The target was a four-helix bundle protein from Bacteroidota, with the sequence: MNSARNFRKYKVWQDAVDFATLVYEVTSKLPWFEKKGLCDQLQRAAVSISSNIAEGSAKPSDVEFAHFLDHSIGSAFEVETQLLIAKNVKYLTPELYQELLFKLEEIEKQLHGLSNTLRKENS

The starting binder was a nanobody (VHH), with the sequence: QVQLQESGGGLVQPGSSLRLSCAASGFSFIIYYMHWVRQAPGKGPEWVSIILIFSNRINYATSVKGRFSISRDNPSKTLYLQMNSLRPEDSAVYYCARQFVFVDGSPSVEALDYRGQGTQVTVSS

Predicted starting complex, target first:
Amino acid sequence: MNSARNFRKYKVWQDAVDFATLVYEVTSKLPWFEKKGLCDQLQRAAVSISSNIAEGSAKPSDVEFAHFLDHSIGSAFEVETQLLIAKNVKYLTPELYQELLFKLEEIEKQLHGLSNTLRKENS
Amino acid sequence: QVQLQESGGGLVQPGSSLRLSCAASGFSFIIYYMHWVRQAPGKGPEWVSIILIFSNRINYATSVKGRFSISRDNPSKTLYLQMNSLRPEDSAVYYCARQFVFVDGSPSVEALDYRGQGTQVTVSS
Repeated sequence: MNSARNFRKYKVWQDAVDFATLVYEVTSKLPWFEKKGLCDQLQRAAVSISSNIAEGSAKPSDVEFAHFLDHSIGSAFEVETQLLIAKNVKYLTPELYQELLFKLEEIEKQLHGLSNTLRKENS
Repeated sequence: QVQLQESGGGLVQPGSSLRLSCAASGFSFIIYYMHWVRQAPGKGPEWVSIILIFSNRINYATSVKGRFSISRDNPSKTLYLQMNSLRPEDSAVYYCARQFVFVDGSPSVEALDYRGQGTQVTVSS
């Protein structure tokens, strides 16, 4: 199987990059003492979503790629948890939390869809 | 320097359509909810619509619901208002305005921290 993919053409990769960028913008407004705490954790997890898509796209098989998409989904769940904590401690309004969660859930659906396609169309 | 620059207004007949644009610069567009507000001569400002960061979270004033459609393009930092089935009572100066996302997005002019110069829409028979 030819594994010469171009990850830049995946909508989910661009959406994940844009989401991570939004996380940086949002976390820059949190209290300064969270810079090395919750802000750092959120930023790292959000970046990992897009990084795992890019890394997985370089793998020789579709099954290997799908495994990296599972890691991206795991990172998305980590972000989801951290956003909920941020809301509960009043760093985010409920409305902003719902906006971020809405976009994150869209990314999760795209990740699941791509992973399913890779496992089904293994030819 | 924060700038919001509206365009696309004009003089039209009842039942016509117009599309307003608002170009944003000098601030981080994606940390602001965006609004349209209008003001007719001799009246106070009237809230028209809000769009949050992502396009599926939208609300309208009851007077325009079903006729107007708000949208935003985050990469180009542009806000739009598609106005269909225009009526004489829609005549006003239309302003785009921003609201910081750390304030709850309510259909209210009091939450807005900046608005543009406006664009005139006139609907006359």

The site lay on two target helices and their adjoining loops, where the hydrophobic L22, V26, L92, L96 and F102 sat among the charged E25, K29, E95, E99 and K103. The nanobody approached it with all three binding loops, CDR1, CDR2 and CDR3. Residues are numbered sequentially along each chain, without an antibody numbering scheme, and both chains happened to have an F102. All structures and effects came from comparing computed models, and none was measured. Each mutant was judged against the working design, the best sequence up to that point.

The first mutation, F102L, changed a binder residue in CDR3 that rested against target K29, L92 and L96. Predicted affinity was far lower, and the mutant could not be placed reliably on the target. Leucine is hydrophobic but smaller than phenylalanine, which suggested that this patch needed the reach or flat face of the ring.

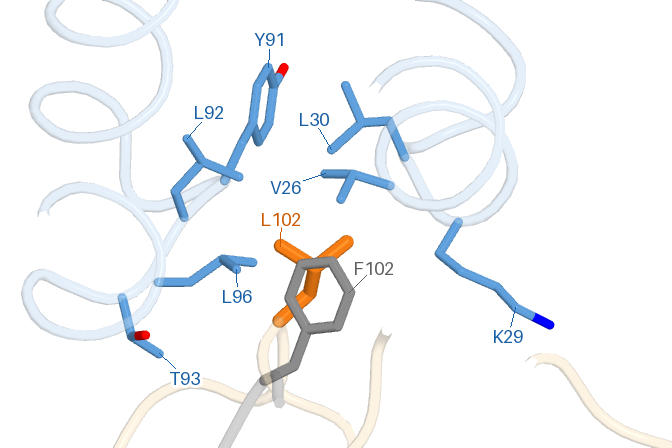
Binder mutation F102L is shown with the old side chain in gray, the new one in orange and target residues, including K29, L92 and L96, in blue. Dashes in these pictures mark polar contacts in a single prediction; the description keeps to bonds found in a majority of the models.

In CDR2, L52N put a small amide in place of a leucine that lay against target E95 and E99. This mutant had much lower predicted affinity and no dependable binding geometry. Glutamate has a short hydrocarbon stem beneath its charge, and leucine may have covered those stems better than asparagine could.

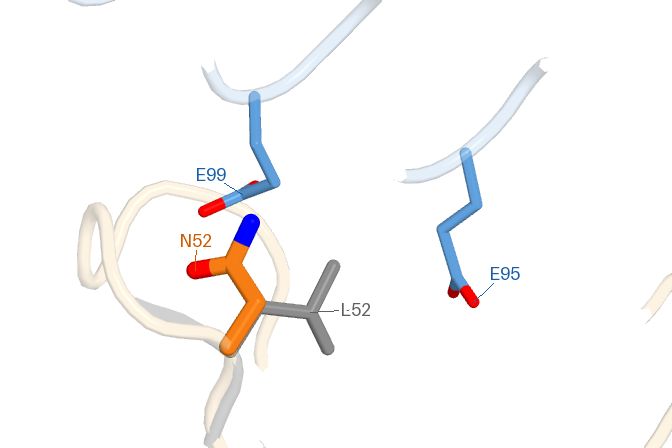
L52N is overlaid on the working design's pose beside target E95 and E99.

F100V replaced the CDR3 ring that contacted target K29 with a short, branched side chain. Predicted affinity fell sharply, and the arrangement of the complex became uncertain. An aromatic ring can lie along the carbon chain of a lysine, and valine was probably too short to do so.

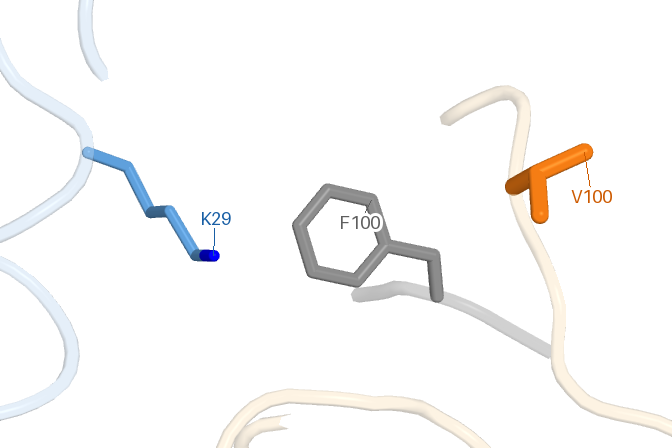
F100V is shown with target K29.

The mutation F54Q altered a CDR2 residue that touched target L22, E99, F102 and K103, while its backbone formed a hydrogen bond to E99. The result was a far lower predicted affinity, with no trustworthy model of the contacts. The ring had spanned both helices, and a flexible, polar glutamine was presumably a poor substitute between their hydrophobic side chains.

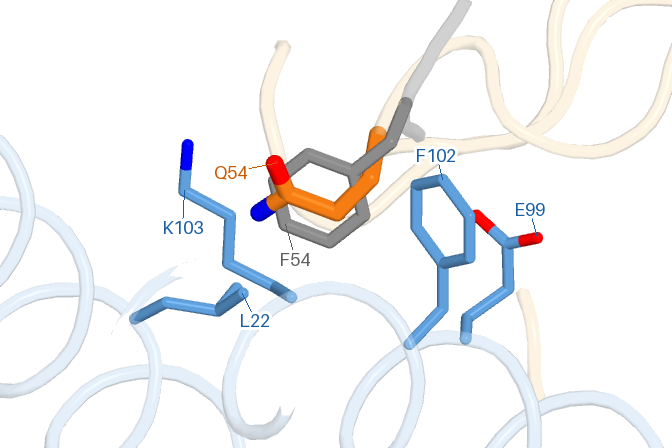
F54Q is superimposed on the working design's pose among target L22, E99, F102 and K103.

In CDR1, I31D introduced a carboxylate where isoleucine had leaned on target E25. Predicted affinity dropped steeply, and the binder had no well-defined position. Repulsion from E25 was a plausible cause, together with the loss of nonpolar surface.

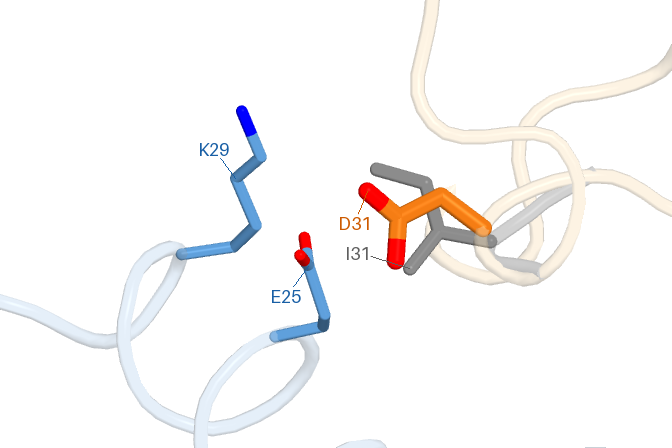
I31D is laid onto the working design's pose near target E25 and K29.

F102R returned to the binder ring that met target K29, L92 and L96, this time substituting a long, positively charged side chain. The mutant was far lower in predicted affinity and gave no reliable complex. Arginine would have brought a charge next to a lysine and two leucines. Taken with F102L, this implied that neither length nor hydrophobicity alone replaced the ring.

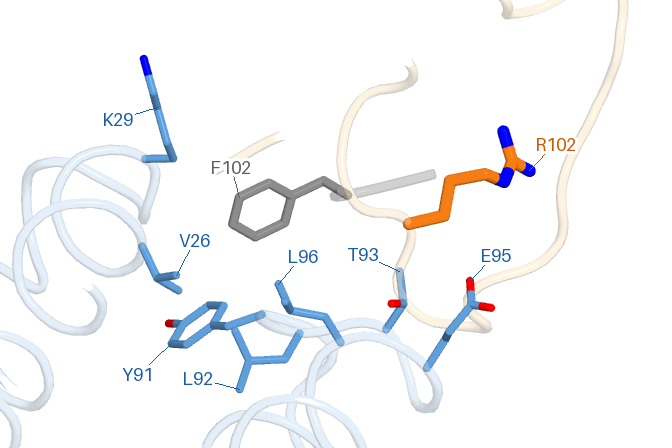
Binder F102R is overlaid on the working design's pose near target V26, K29, L92 and L96.

L52K placed a positive charge at the CDR2 position that contacted target E95 and E99. Predicted affinity was lower, though the loss was smaller than with asparagine, and the binding mode was unresolved. Lysine's charge or longer carbon chain may have compensated in part, but both substitutions pointed to a preference for leucine's nonpolar shape, even beside two acids.

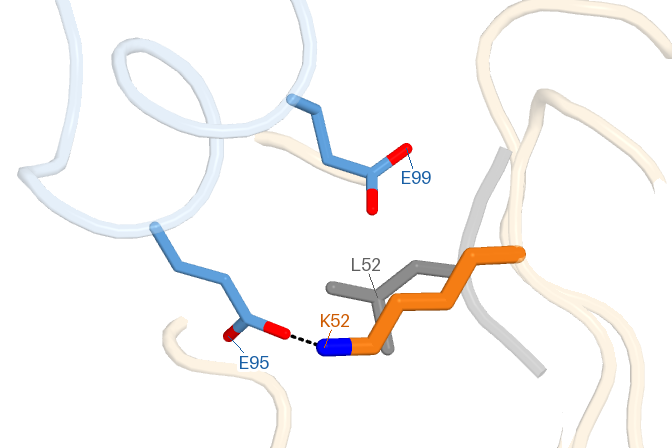
L52K appears beside target E95 and E99.

V101P put proline into CDR3 in place of a valine that touched target L96. A large fall in predicted affinity followed, leaving no credible placement of the binder. Proline restricts the backbone and lacks an amide hydrogen, so it may have disturbed the flanking binder residues F100 and F102 as well as the contact with L96.

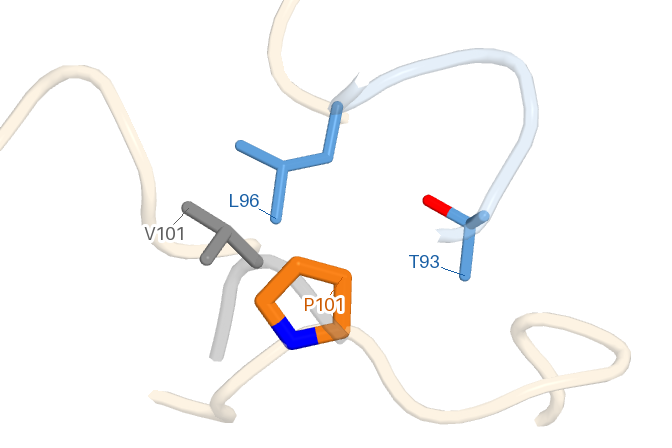
V101P is shown with target T93 and L96.

I31H exchanged the CDR1 isoleucine next to target E25 for a polar ring. Predicted affinity was much lower, and the contacts could not be assigned with confidence. Because histidine carries no negative charge, repulsion could not explain both this mutant and I31D. A need for an aliphatic side chain fitted the pair better.

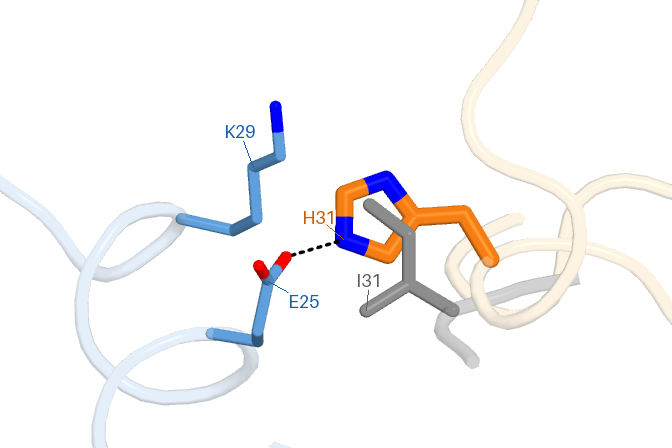
I31H is drawn near target E25 and K29.

I31L replaced the same isoleucine, against target E25, with its differently branched isomer. Predicted affinity was higher. L31 kept the contact with E25 and also reached target V26, although the neighboring binder residue I30 lost touch with E25. Moving the branch farther from the backbone probably improved the fit while preserving the nonpolar character. This mutant became the working design.

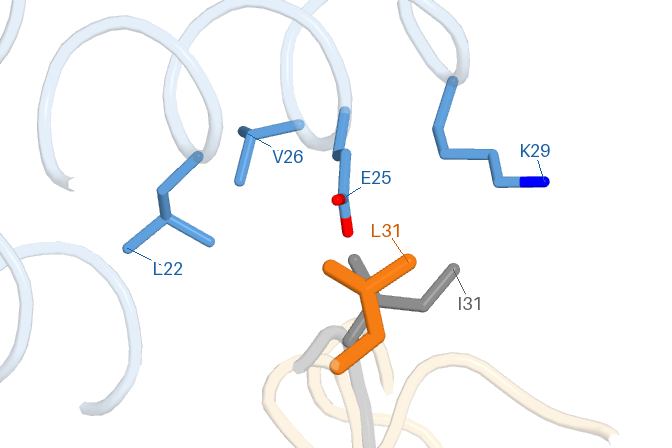
I31L is shown among target L22, E25, V26 and K29.

On that background, I53D changed a CDR2 residue that lay against target E99 and hydrogen-bonded to it through the backbone. The mutation left predicted affinity far lower and the binder's orientation in doubt. Aspartate could in principle make the same backbone bond, but its charge would probably have repelled the glutamate held there.

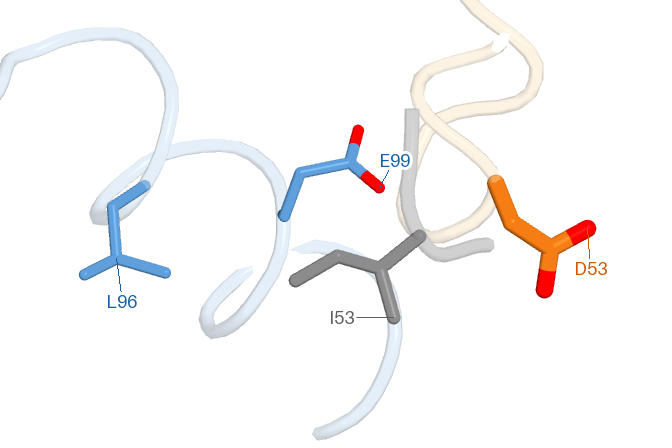
I53D is superimposed on the working design's pose beside target L96 and E99.

V101P was then made in the presence of L31, with the valine still contacting target L96. Once again predicted affinity was much lower, and no dependable complex emerged. The change in CDR1 had evidently done little to help CDR3 accommodate proline at this position.

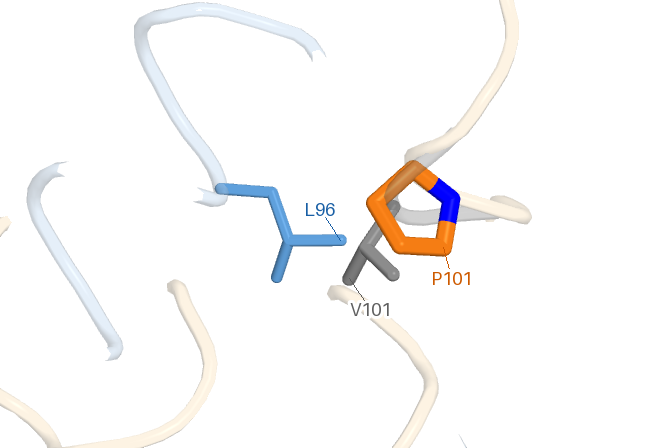
V101P in the L31 background is shown with target L96.

F102R was also repeated in this working design, where the binder's ring now touched target V26, K29 and L96. Predicted affinity fell heavily, and the mode of binding remained unclear. The ring's neighbors had shifted a little, but they were still hydrophobic or positive, and so presumably still unsuited to arginine.

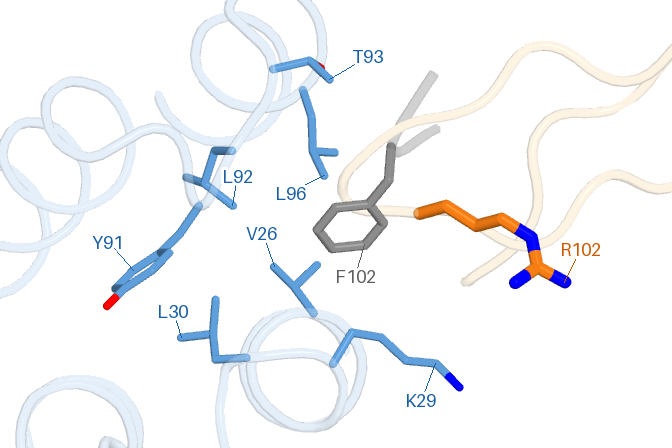
Binder F102R in the L31 background is drawn near target V26, K29, L92 and L96.

N56S shortened a polar CDR2 residue that rested on the target's F102. Predicted affinity was essentially unchanged. Serine retained that contact and added a hydrogen bond to target E99, while binder Y33 and L52 gained contacts with target E95. These additions did not explain the neutral result, although an exposed hydrogen bond often does little more than replace one to water. The working design kept N56.

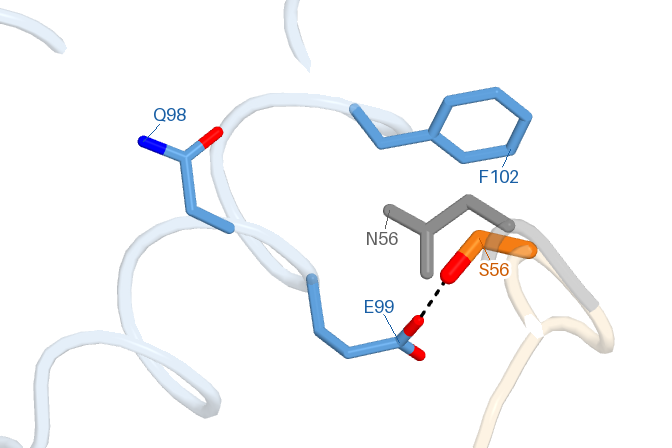
N56S is shown beside target Q98, E99 and F102.

G105P substituted proline for a CDR3 glycine whose backbone formed a hydrogen bond with target E95. The mutant had higher predicted affinity. The hydrogen bond disappeared, and the proline ring settled against E95 instead. This packing, perhaps helped by a less flexible loop, seemed to outweigh the lost bond. G105P joined I31L in the working design.

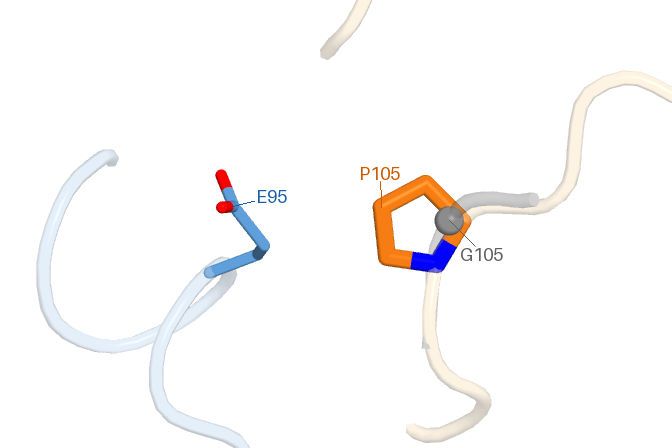
G105P is drawn with target E95.

In CDR1, I30R replaced an isoleucine that touched target L22 with arginine. Predicted affinity stayed about level. R30 maintained the L22 contact and formed salt bridges with target D18 and E25, and binder S55 gained a contact with the target's F102. The cost of ordering a long side chain and stripping water from the charges may have canceled the benefit. The mutation was not carried forward.

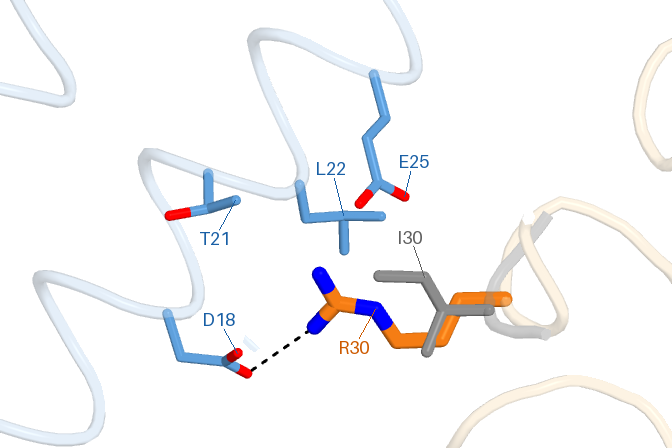
I30R is shown among target D18, T21, L22 and E25.

D104P changed a CDR3 aspartate that lay against target T93 and, in the starting design, had been close to the like charge of target E95. Predicted affinity rose. Proline kept the T93 contact, while a salt bridge that binder R57 had been making with E95 was lost. Removing a negative charge near an acidic surface could have helped, as could stiffening the loop beside P105, but this mutant did not separate the two effects. D104P was retained.

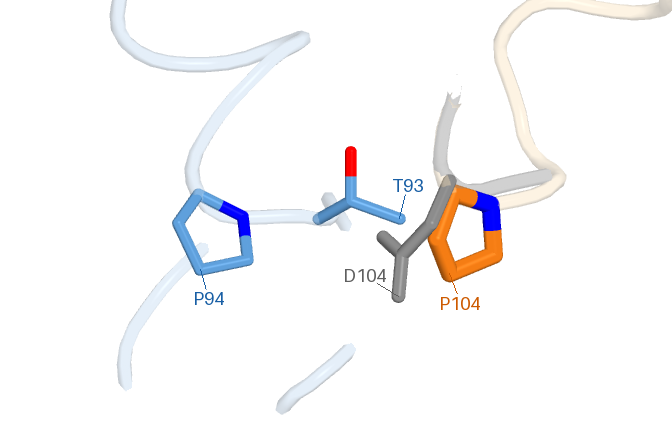
D104P appears beside target T93 and P94.

The best design overall combined I31L, D104P and G105P. It had far higher predicted affinity than the starting nanobody and a confidently modeled interface, and its sequence was: QVQLQESGGGLVQPGSSLRLSCAASGFSFILYYMHWVRQAPGKGPEWVSIILIFSNRINYATSVKGRFSISRDNPSKTLYLQMNSLRPEDSAVYYCARQFVFVPPSPSVEALDYRGQGTQVTVSS

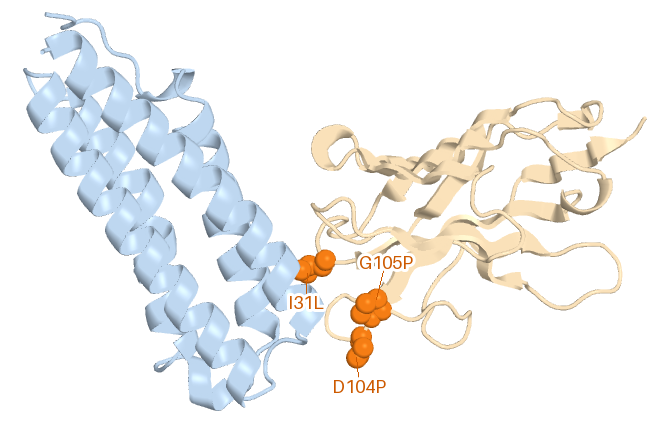
The whole final complex is shown with the target in pale blue, the binder in pale orange and the side chains of L31, P104 and P105 as orange spheres.

For this target, the predictions favored a largely nonpolar binding surface, despite the many charges around the site. Three binder phenylalanines were central: F54 against target L22, E99, F102 and K103; F100 against K29; and F102 against V26, K29, L92 and L96. Aliphatic residues were preferred around them, with leucine at binder positions 31 and 52, isoleucine at 53 and valine at 101. Proline was favored at 104 and 105, facing target T93 and E95. In the final model, hydrogen bonds supplemented this packing, from binder S28 to target E25, from Y33 to the backbone of target L96, and from residues 53 to 55 to target E99.

The predictions argued against replacing the three rings with smaller or polar side chains, putting polar or charged residues at binder positions 31, 52 or 53, and introducing proline at 101. Extra salt bridges at position 30 and an extra hydrogen bond at 56 brought no clear advantage. What they favored was close aromatic and aliphatic packing, with prolines confined to the part of CDR3 that could accommodate them.